# Side-chain swaps in an antibody Fv against a bacterial ferredoxin

Target, a bacterial ferredoxin: MAIQELTLNQINQELQNCIQNCLDCHSICLNTITYCLQKGNRHTEAAHIQLLFDCAEICETSANFMLRTSDLHTRTCAICAEVCDRCAQNCDRFGDDAQMKACADMCRRCAESCRQMAMARA

Starting Fv, with each chain numbered sequentially: VH: QVQLVQSGAEVKKPGASVKVSCKASGYDSIWYIIHWVRQAPGQGLEWMGRIVFVLAITKYAPRLQDRVTMTRDTSTSTVYMELSSLRSEDTAVYYCARRDILDLEARDYWGQGTTVTVSS VL: DVVMTQSPLSLPVTLGQPASISCKSSQSLDDGYDKSYVNWFQQRPGQSPRRLIYEASKRSSGVPDRFSGSGSGTDFTLKISRVEAEDVGVYYCMQDLEDPFTFGQGTRLEIK

Modelled complex:
Amino acid sequence: MAIQELTLNQINQELQNCIQNCLDCHSICLNTITYCLQKGNRHTEAAHIQLLFDCAEICETSANFMLRTSDLHTRTCAICAEVCDRCAQNCDRFGDDAQMKACADMCRRCAESCRQMAMARA
Amino acid sequence: QVQLVQSGAEVKKPGASVKVSCKASGYDSIWYIIHWVRQAPGQGLEWMGRIVFVLAITKYAPRLQDRVTMTRDTSTSTVYMELSSLRSEDTAVYYCARRDILDLEARDYWGQGTTVTVSS
Amino acid sequence: DVVMTQSPLSLPVTLGQPASISCKSSQSLDDGYDKSYVNWFQQRPGQSPRRLIYEASKRSSGVPDRFSGSGSGTDFTLKISRVEAEDVGVYYCMQDLEDPFTFGQGTRLEIK
Repeated sequence: MAIQELTLNQINQELQNCIQNCLDCHSICLNTITYCLQKGNRHTEAAHIQLLFDCAEICETSANFMLRTSDLHTRTCAICAEVCDRCAQNCDRFGDDAQMKACADMCRRCAESCRQMAMARA
Repeated sequence: QVQLVQSGAEVKKPGASVKVSCKASGYDSIWYIIHWVRQAPGQGLEWMGRIVFVLAITKYAPRLQDRVTMTRDTSTSTVYMELSSLRSEDTAVYYCARRDILDLEARDYWGQGTTVTVSS
Repeated sequence: DVVMTQSPLSLPVTLGQPASISCKSSQSLDDGYDKSYVNWFQQRPGQSPRRLIYEASKRSSGVPDRFSGSGSGTDFTLKISRVEAEDVGVYYCMQDLEDPFTFGQGTRLEIK
């Protein structure tokens, strides 16, 4: 009888990928706040800066919950996915701006992996 | 409630410099922008530039950028605008105007204005 | 620099009647989504300017609803539905899409 090894690596890999996405999104959101303050004008609109702060905060929180294997990480990931989607949509308003595009792309990648974490408990 | 109080009127000779202060009172944050706008007698408004208080990041109108400097002092919540190499055309009322970066209601606050007179 | 052109430059109005001020920009002030980067300021005699309208059509906090803004692209309008004595002053449009920020020439509103 062959002993099949449970693929904890597959679950761990999805969890690790989501952790890395959240850390990367946290980092780019913070860097993007500084970029926007330097760029000025439209980039400093209140709703835009507020979303970047919210996104950076929830991404770090979600990463911390997952790193500790907290059973509440699926709930923080659900919130993180929503905030990242909103942040990406607002970054899209700056079309040709490469920093905004990079932030939006990272936020969308993070939102997708967080959505998978939130749904997997079901 | 934020109130902006500017320094008093100045009389200067051509070639001198002037430094106008703009101090916030009341509840204060560091997440705001101060714009400087001037108005020559009987004339319209001219944007001079802005300073983002939290990082002291400045942008100046190209016509003035060789002569204008904006700075801030975090300990006193004060912004300064210095204009050098003064000319008679610089005679104006100088206003500071504040916008809070995180204020979704887009409120702005204006100082009372500082009259600068440049005469020989 | 974006040029902002106001008309009329002088606007005598009968108390209680509507007033309309036009502002035309040398380039589009739209962001391609739902915002136009036009502001309207009021300067009463002897006072500092006050923002009335931002994003072409949104009233700043505390501004009476008789003031309204409209327009898109390069053509913008400030309307006062019924002029009151306190509305005397100079009105400026301003664009904040691109640096440097630029103002129109001003429209002097007077009660005749």

All structures and changes in binding described here were predicted by computation, and none was measured.

Step 1. Once heavy-chain Arg50→Tyr and Leu102→Trp were introduced into the starting template, the predicted interaction weakened greatly. Leu102 had rested against target Ile49, while Arg50 had only grazed target Gly40 and Asn41. The variant could not be placed reliably on the target, so crowding by the aromatic rings remained a conjecture.

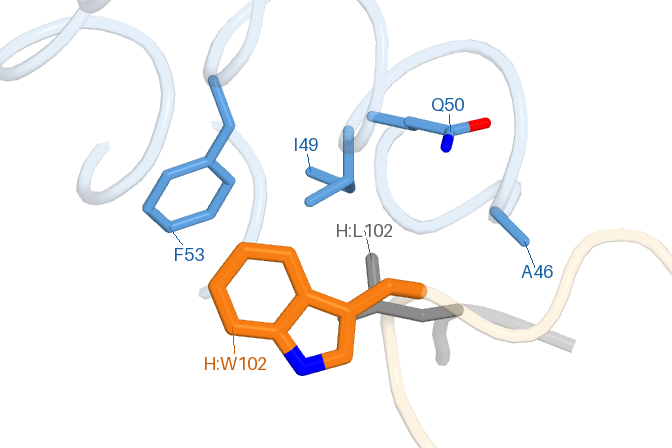
Heavy-chain Leu102→Trp, with the old side chain in gray, the new one in orange, and target Ala46, Ile49, Gln50 and Phe53 in blue. Each close-up shows one of several predicted models, with close polar atoms joined by dashes; the text goes by what most predictions agree on, which may be fewer bonds.

Step 2. Taken together, heavy-chain Ile57→Tyr and Ala106→His appeared to favor binding in the prediction. Tyr57 covered target Leu37 and Gln38, as isoleucine had, and position 106 made no lasting contact before or after. Heavy-chain Arg50 settled against target Gly40, while heavy-chain Leu55 loosened from target Leu37. The broader ring may have suited this helical surface, but neither swap was isolated. Both entered the template.

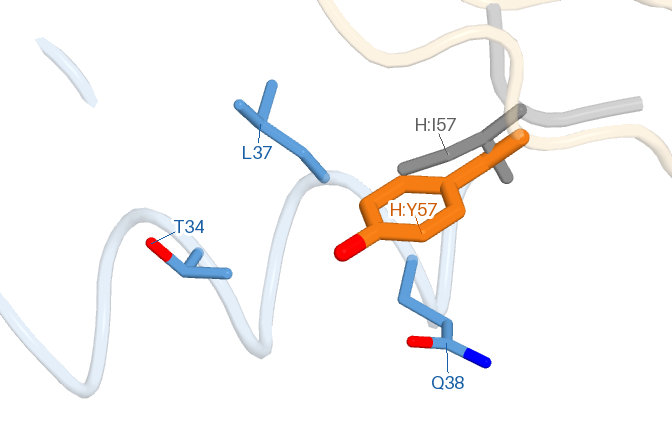
Heavy-chain Ile57→Tyr beside target Thr34, Leu37 and Gln38.

Step 3. Heavy-chain Ile101→Thr and Leu102→Met, with light-chain Asp34→Phe and Asp99→Arg, were highly unfavorable for predicted binding. In the template, both heavy-chain residues lay against target Ile49, Asp34 formed a salt bridge with target Arg93, and Asp99 brushed target Asn41. No dependable complex emerged, plausibly because a nonpolar patch and a charge pair were disturbed at once.

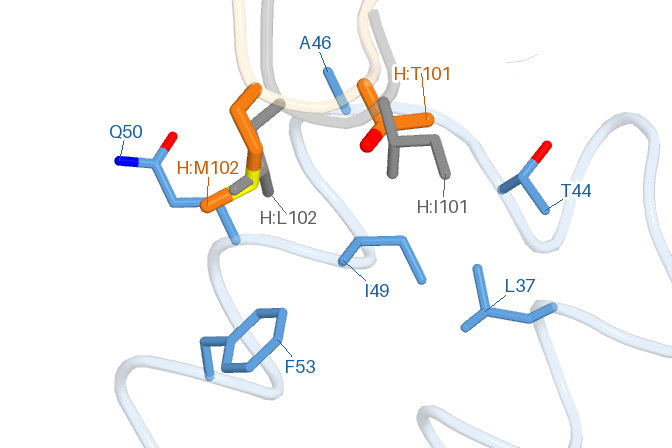
Heavy-chain Ile101→Thr and Leu102→Met, overlaid on the template's pose near target Leu37, Ile49 and Phe53.

Step 4. Introducing heavy-chain Ile30→Thr with light-chain Val38→Leu, Leu97→Asn and Phe101→Asp raised the predicted affinity. Positions 30 and 38 had no stable hold on the target. In the light chain, Asp101 hydrogen-bonded to target Asn41, where phenylalanine had merely packed, and Asp99 did likewise, although position 97 gave up its backbone bond there. Heavy-chain Trp31 also reached target Ile33. Polar partners for the asparagine's amide may have helped offset the loss of a salt bridge and a hydrogen bond to target Arg42. All four swaps were carried forward.

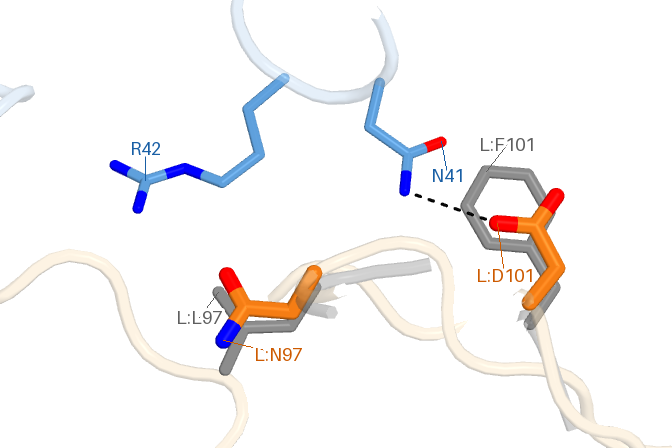
Light-chain Leu97→Asn and Phe101→Asp beside target Asn41 and Arg42.

Step 5. With heavy-chain Val54→Leu and Leu104→Asp and light-chain Asp34→Gly and Glu55→Tyr, the modelled association seemed to deteriorate. Asp104 surrendered most of leucine's contact with target Ala46 and Ala47, Gly34 lost the salt bridge to target Arg93, and position 54 drifted from target Leu37. Tyr55 replaced a like-charge approach to target Glu45 with packing and a hydrogen bond, apparently too little compensation. The template was retained.

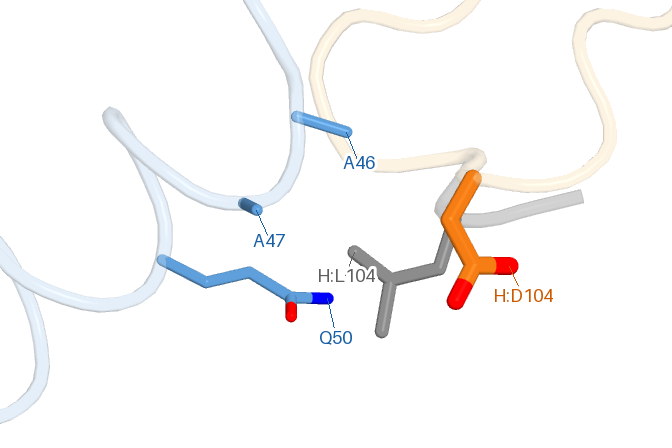
Heavy-chain Leu104→Asp near target Ala46, Ala47 and Gln50.

Step 6. Once heavy-chain Arg107→Tyr and light-chain Tyr33→Phe, Lys35→Thr and Asn97→Asp were introduced, the predicted interaction persisted essentially unaltered. Phe33 kept the ring's packing but lacked the hydroxyl that had bonded to the backbone of target Asp92. Thr35 exchanged a salt bridge with target Glu45 for a hydrogen bond to target Arg93, and Asp97 paired with target Arg42. Position 107 stayed out of contact. Gains and losses seemingly cancelled, and the template stood.

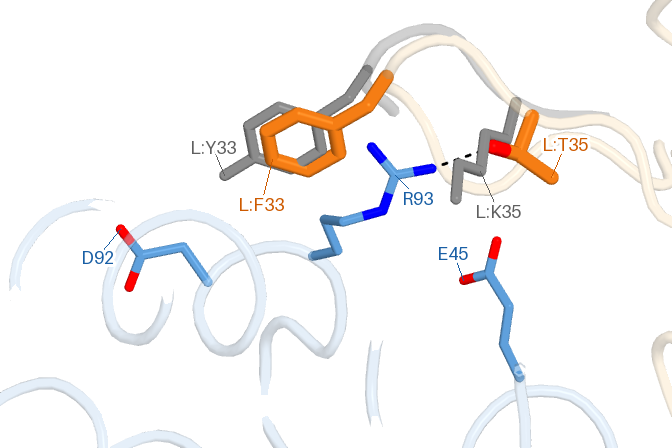
Light-chain Tyr33→Phe and Lys35→Thr with target Glu45, Asp92 and Arg93.

Step 7. Taken as a pair, heavy-chain Tyr57→Ile and light-chain Lys35→Ile appeared roughly binding-neutral in the model. Ile57 still covered target Leu37 and Gln38, though not Thr34. Lys35 had attracted target Glu45 while lying near the like charge of target Arg93, so isoleucine, which kept the packing against that arginine, probably removed a benefit and a penalty together. Neither swap was adopted.

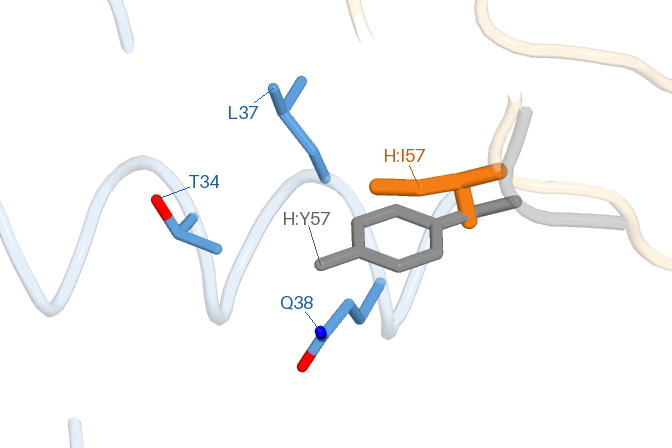
Heavy-chain Tyr57→Ile beside target Thr34, Leu37 and Gln38.

Step 8. Heavy-chain Val52→Trp with light-chain Tyr37→Lys was strongly unfavorable for computed binding. Val52 had sat against target Leu37, while Tyr37 had lain along target Arg42 and hydrogen-bonded to target Glu45. The variant yielded no trustworthy bound structure. Excess bulk at the first site and a positive charge beside arginine at the second were both possible causes.

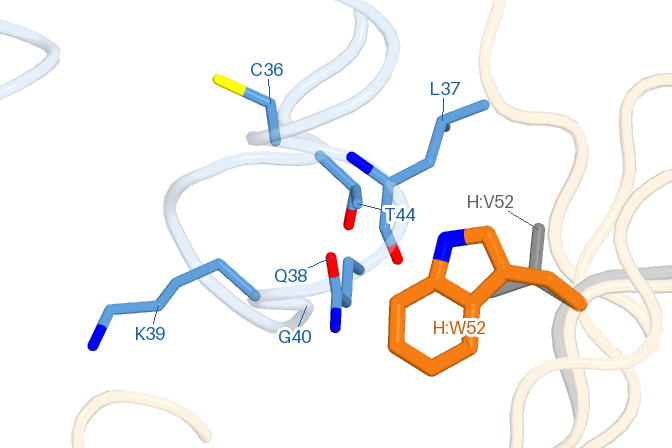
Heavy-chain Val52→Trp, overlaid on the template's pose near target Leu37, Gly40 and Thr44.

Step 9. Introducing light-chain Tyr37→Asp and Asp99→Gln lowered the expected affinity. Asp37 gained a salt bridge with target Arg42 but lost tyrosine's hydrogen bond to target Glu45, while Gln99 preserved the bond to target Asn41. Elsewhere, light-chain Asp34 parted from target Arg93, and heavy-chain Arg50 from target Gly40. The new charge pair apparently did not repay these losses, and the swaps were dropped.

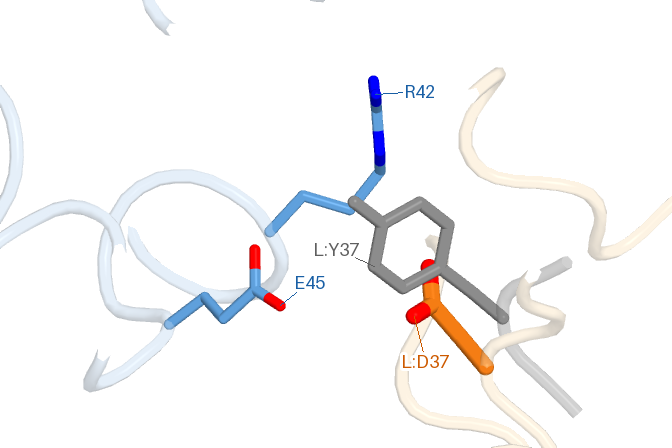
Light-chain Tyr37→Asp with target Arg42 and Glu45.

Step 10. With heavy-chain Val52→Tyr and light-chain Glu98→Leu, the predicted association seemed to deteriorate sharply. Glu98 had only skimmed target Asn41, whereas Val52 had fitted against target Leu37. No reliable arrangement was found for the variant, but the resemblance to step 8 suggested that position 52 had little room for an aromatic ring.

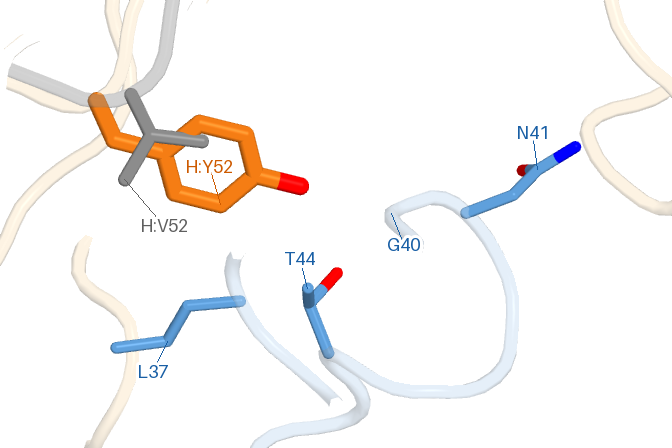
Heavy-chain Val52→Tyr among target Leu37, Gly40, Asn41 and Thr44.

Step 11. Once heavy-chain Thr30→Ile, Tyr57→Ile and His106→Ala and light-chain Asn97→Leu restored four starting residues, the computed interaction weakened. Ile57 no longer reached target Thr34, while the other three positions remained marginal or out of contact. Heavy-chain Trp31 lost target Ile33, and light-chain Asp101 its bond to target Asn41. Because Tyr57→Ile had been tolerated in step 7, the contacts identified no single cause. The template was unchanged.

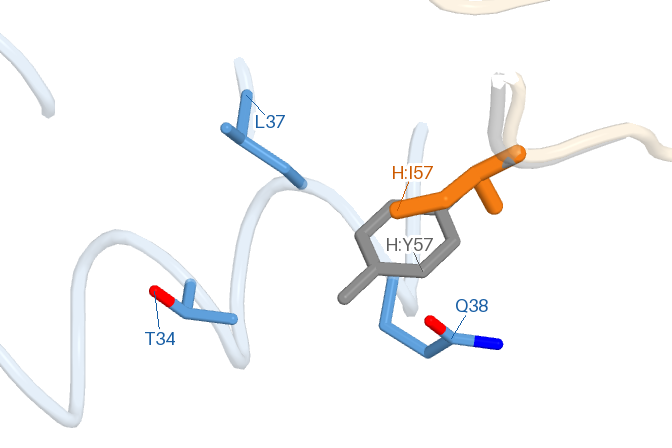
Heavy-chain Tyr57→Ile with target Thr34, Leu37 and Gln38.

Step 12. Taken jointly, light-chain Asp31→Arg and Lys35→Gln appeared to disfavor modelled binding. Asp31 had formed a salt bridge with target Arg93. Its replacement paired with target Glu45 but brought positive charge close to that arginine. Although Gln35 hydrogen-bonded to target Arg93, light-chain Asp34 lost its bridge there and light-chain Tyr33 released target Asp92. The charge reversal probably unsettled the loop, and the pair was set aside.

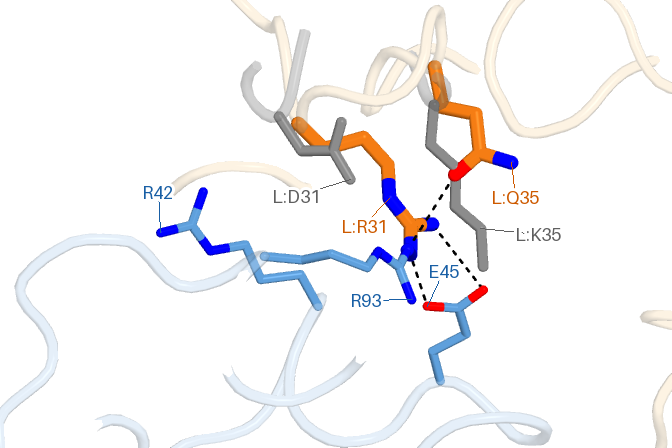
Light-chain Asp31→Arg and Lys35→Gln near target Arg42, Glu45 and Arg93.

Step 13. Heavy-chain Val52→Pro and Leu104→Ile, with light-chain Asp31→Glu and Tyr37→Ile, were very unfavorable for predicted binding. The original heavy-chain residues had engaged target Leu37, Ala46 and Ala47, and the light-chain ones target Arg93, Arg42 and Glu45. Every charge was conserved, which pointed toward altered shape, but without a credible complex no individual swap could be blamed.

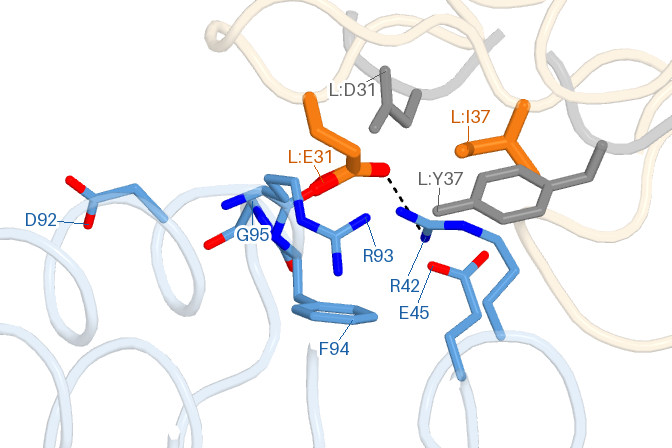
Light-chain Asp31→Glu and Tyr37→Ile near target Arg42, Glu45, Asp92 and Arg93.

Step 14. Introducing heavy-chain Arg99→Tyr and Ile101→Asn greatly lowered the computed affinity. Arg99 had hydrogen-bonded to both the backbone and side chain of target Thr44, and Ile101 had nestled against target Leu37 and Ile49. The variant's placement was uncertain. Tyrosine was unlikely to reproduce arginine's bonds, and, as in step 3, a polar residue at position 101 may have suited its nonpolar neighbors poorly.

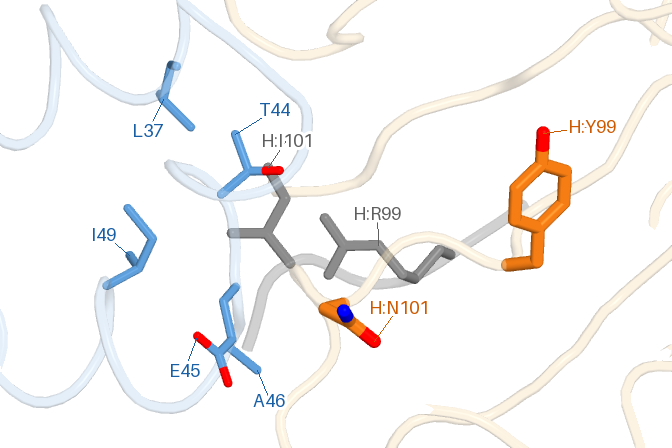
Heavy-chain Arg99→Tyr and Ile101→Asn, overlaid on the template's pose near target Leu37, Thr44 and Ile49.

Step 15. With heavy-chain Leu55→Lys and Asp108→Leu, the predicted association seemed to improve. Position 55 only brushed target Leu37 in either form, and position 108 made no persistent contact. Heavy-chain Arg50 and light-chain Asp99 gained packing against target Asn41, while light-chain Asp101 lost its hydrogen bond there. The swapped residues' own contacts did not explain the gain, which may have been indirect. Both swaps joined the template.

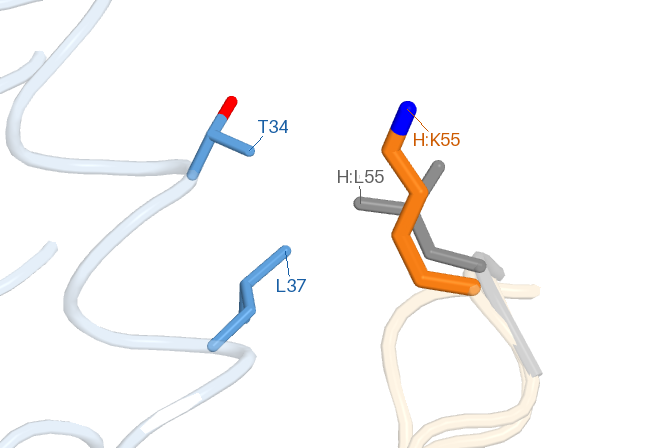
Heavy-chain Leu55→Lys near target Thr34 and Leu37.

Step 16. Once heavy-chain Arg50→Tyr and Val54→Ile were introduced, the modelled interaction weakened severely. Arg50 had hydrogen-bonded to the backbone of target Lys39 and lain across target Gly40 and Asn41. Tyr50 kept the glycine contact but bonded to the asparagine's backbone instead, and position 54 lost its faint touch on target Leu37. Together with step 1, this suggested that flexible, cationic arginine fitted the target loop better than a rigid ring. The template was kept.

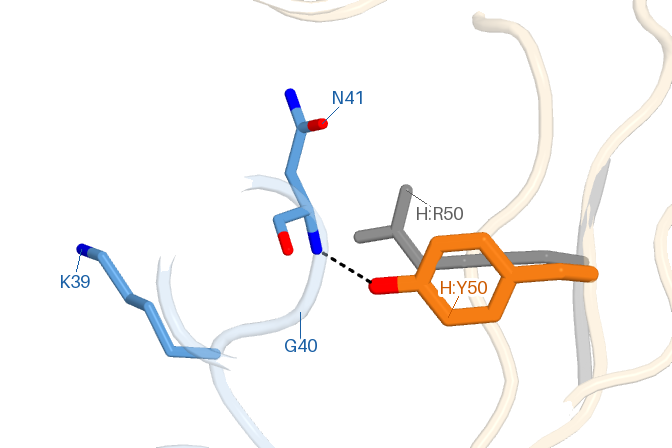
Heavy-chain Arg50→Tyr beside target Lys39, Gly40 and Asn41.

The best design combined the swaps of steps 2, 4 and 15, and was predicted to bind far better than the start, through a confidently modelled interface.

Its sequence was: VH: QVQLVQSGAEVKKPGASVKVSCKASGYDSTWYIIHWVRQAPGQGLEWMGRIVFVKAYTKYAPRLQDRVTMTRDTSTSTVYMELSSLRSEDTAVYYCARRDILDLEHRLYWGQGTTVTVSS VL: DVVMTQSPLSLPVTLGQPASISCKSSQSLDDGYDKSYLNWFQQRPGQSPRRLIYEASKRSSGVPDRFSGSGSGTDFTLKISRVEAEDVGVYYCMQDNEDPDTFGQGTRLEIK

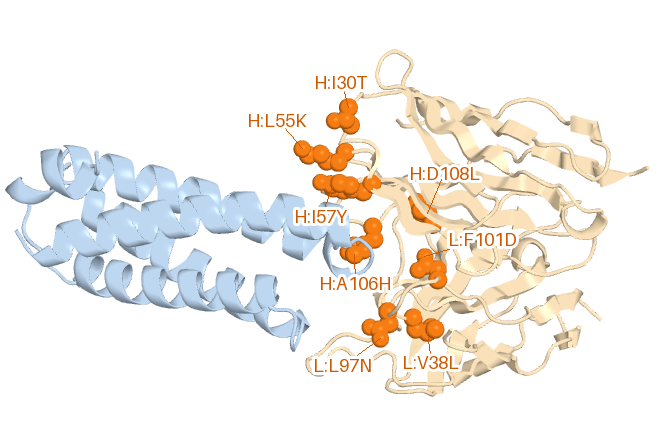
The final complex, with the target in pale blue, the binder in pale orange and the side chains that differ from the start as orange spheres.

Against the target's helical surface, around Leu37, Ala46, Ile49 and Phe53, the predictions favored nonpolar and aromatic packing from heavy-chain Trp31, Val52, Tyr57, Ile101, Leu102 and Leu104. Along target Lys39 to Thr44 they favored hydrogen-bonding partners, namely heavy-chain Arg50 and Arg99 and light-chain Asp99. Target Arg93 was best served by acidic light-chain Asp31 and Asp34, and target Arg42 by the ring of light-chain Tyr37. Light-chain position 35 was more forgiving.

Since swaps always came in groups, the cautions for single positions remained inferences. In the heavy chain, the predictions disfavored tyrosine at 50 or 99, an aromatic residue or proline at 52, and polar side chains at 101 or 104. In the light chain, they disfavored replacing Tyr37 or stripping away the negative charge that faced target Arg93.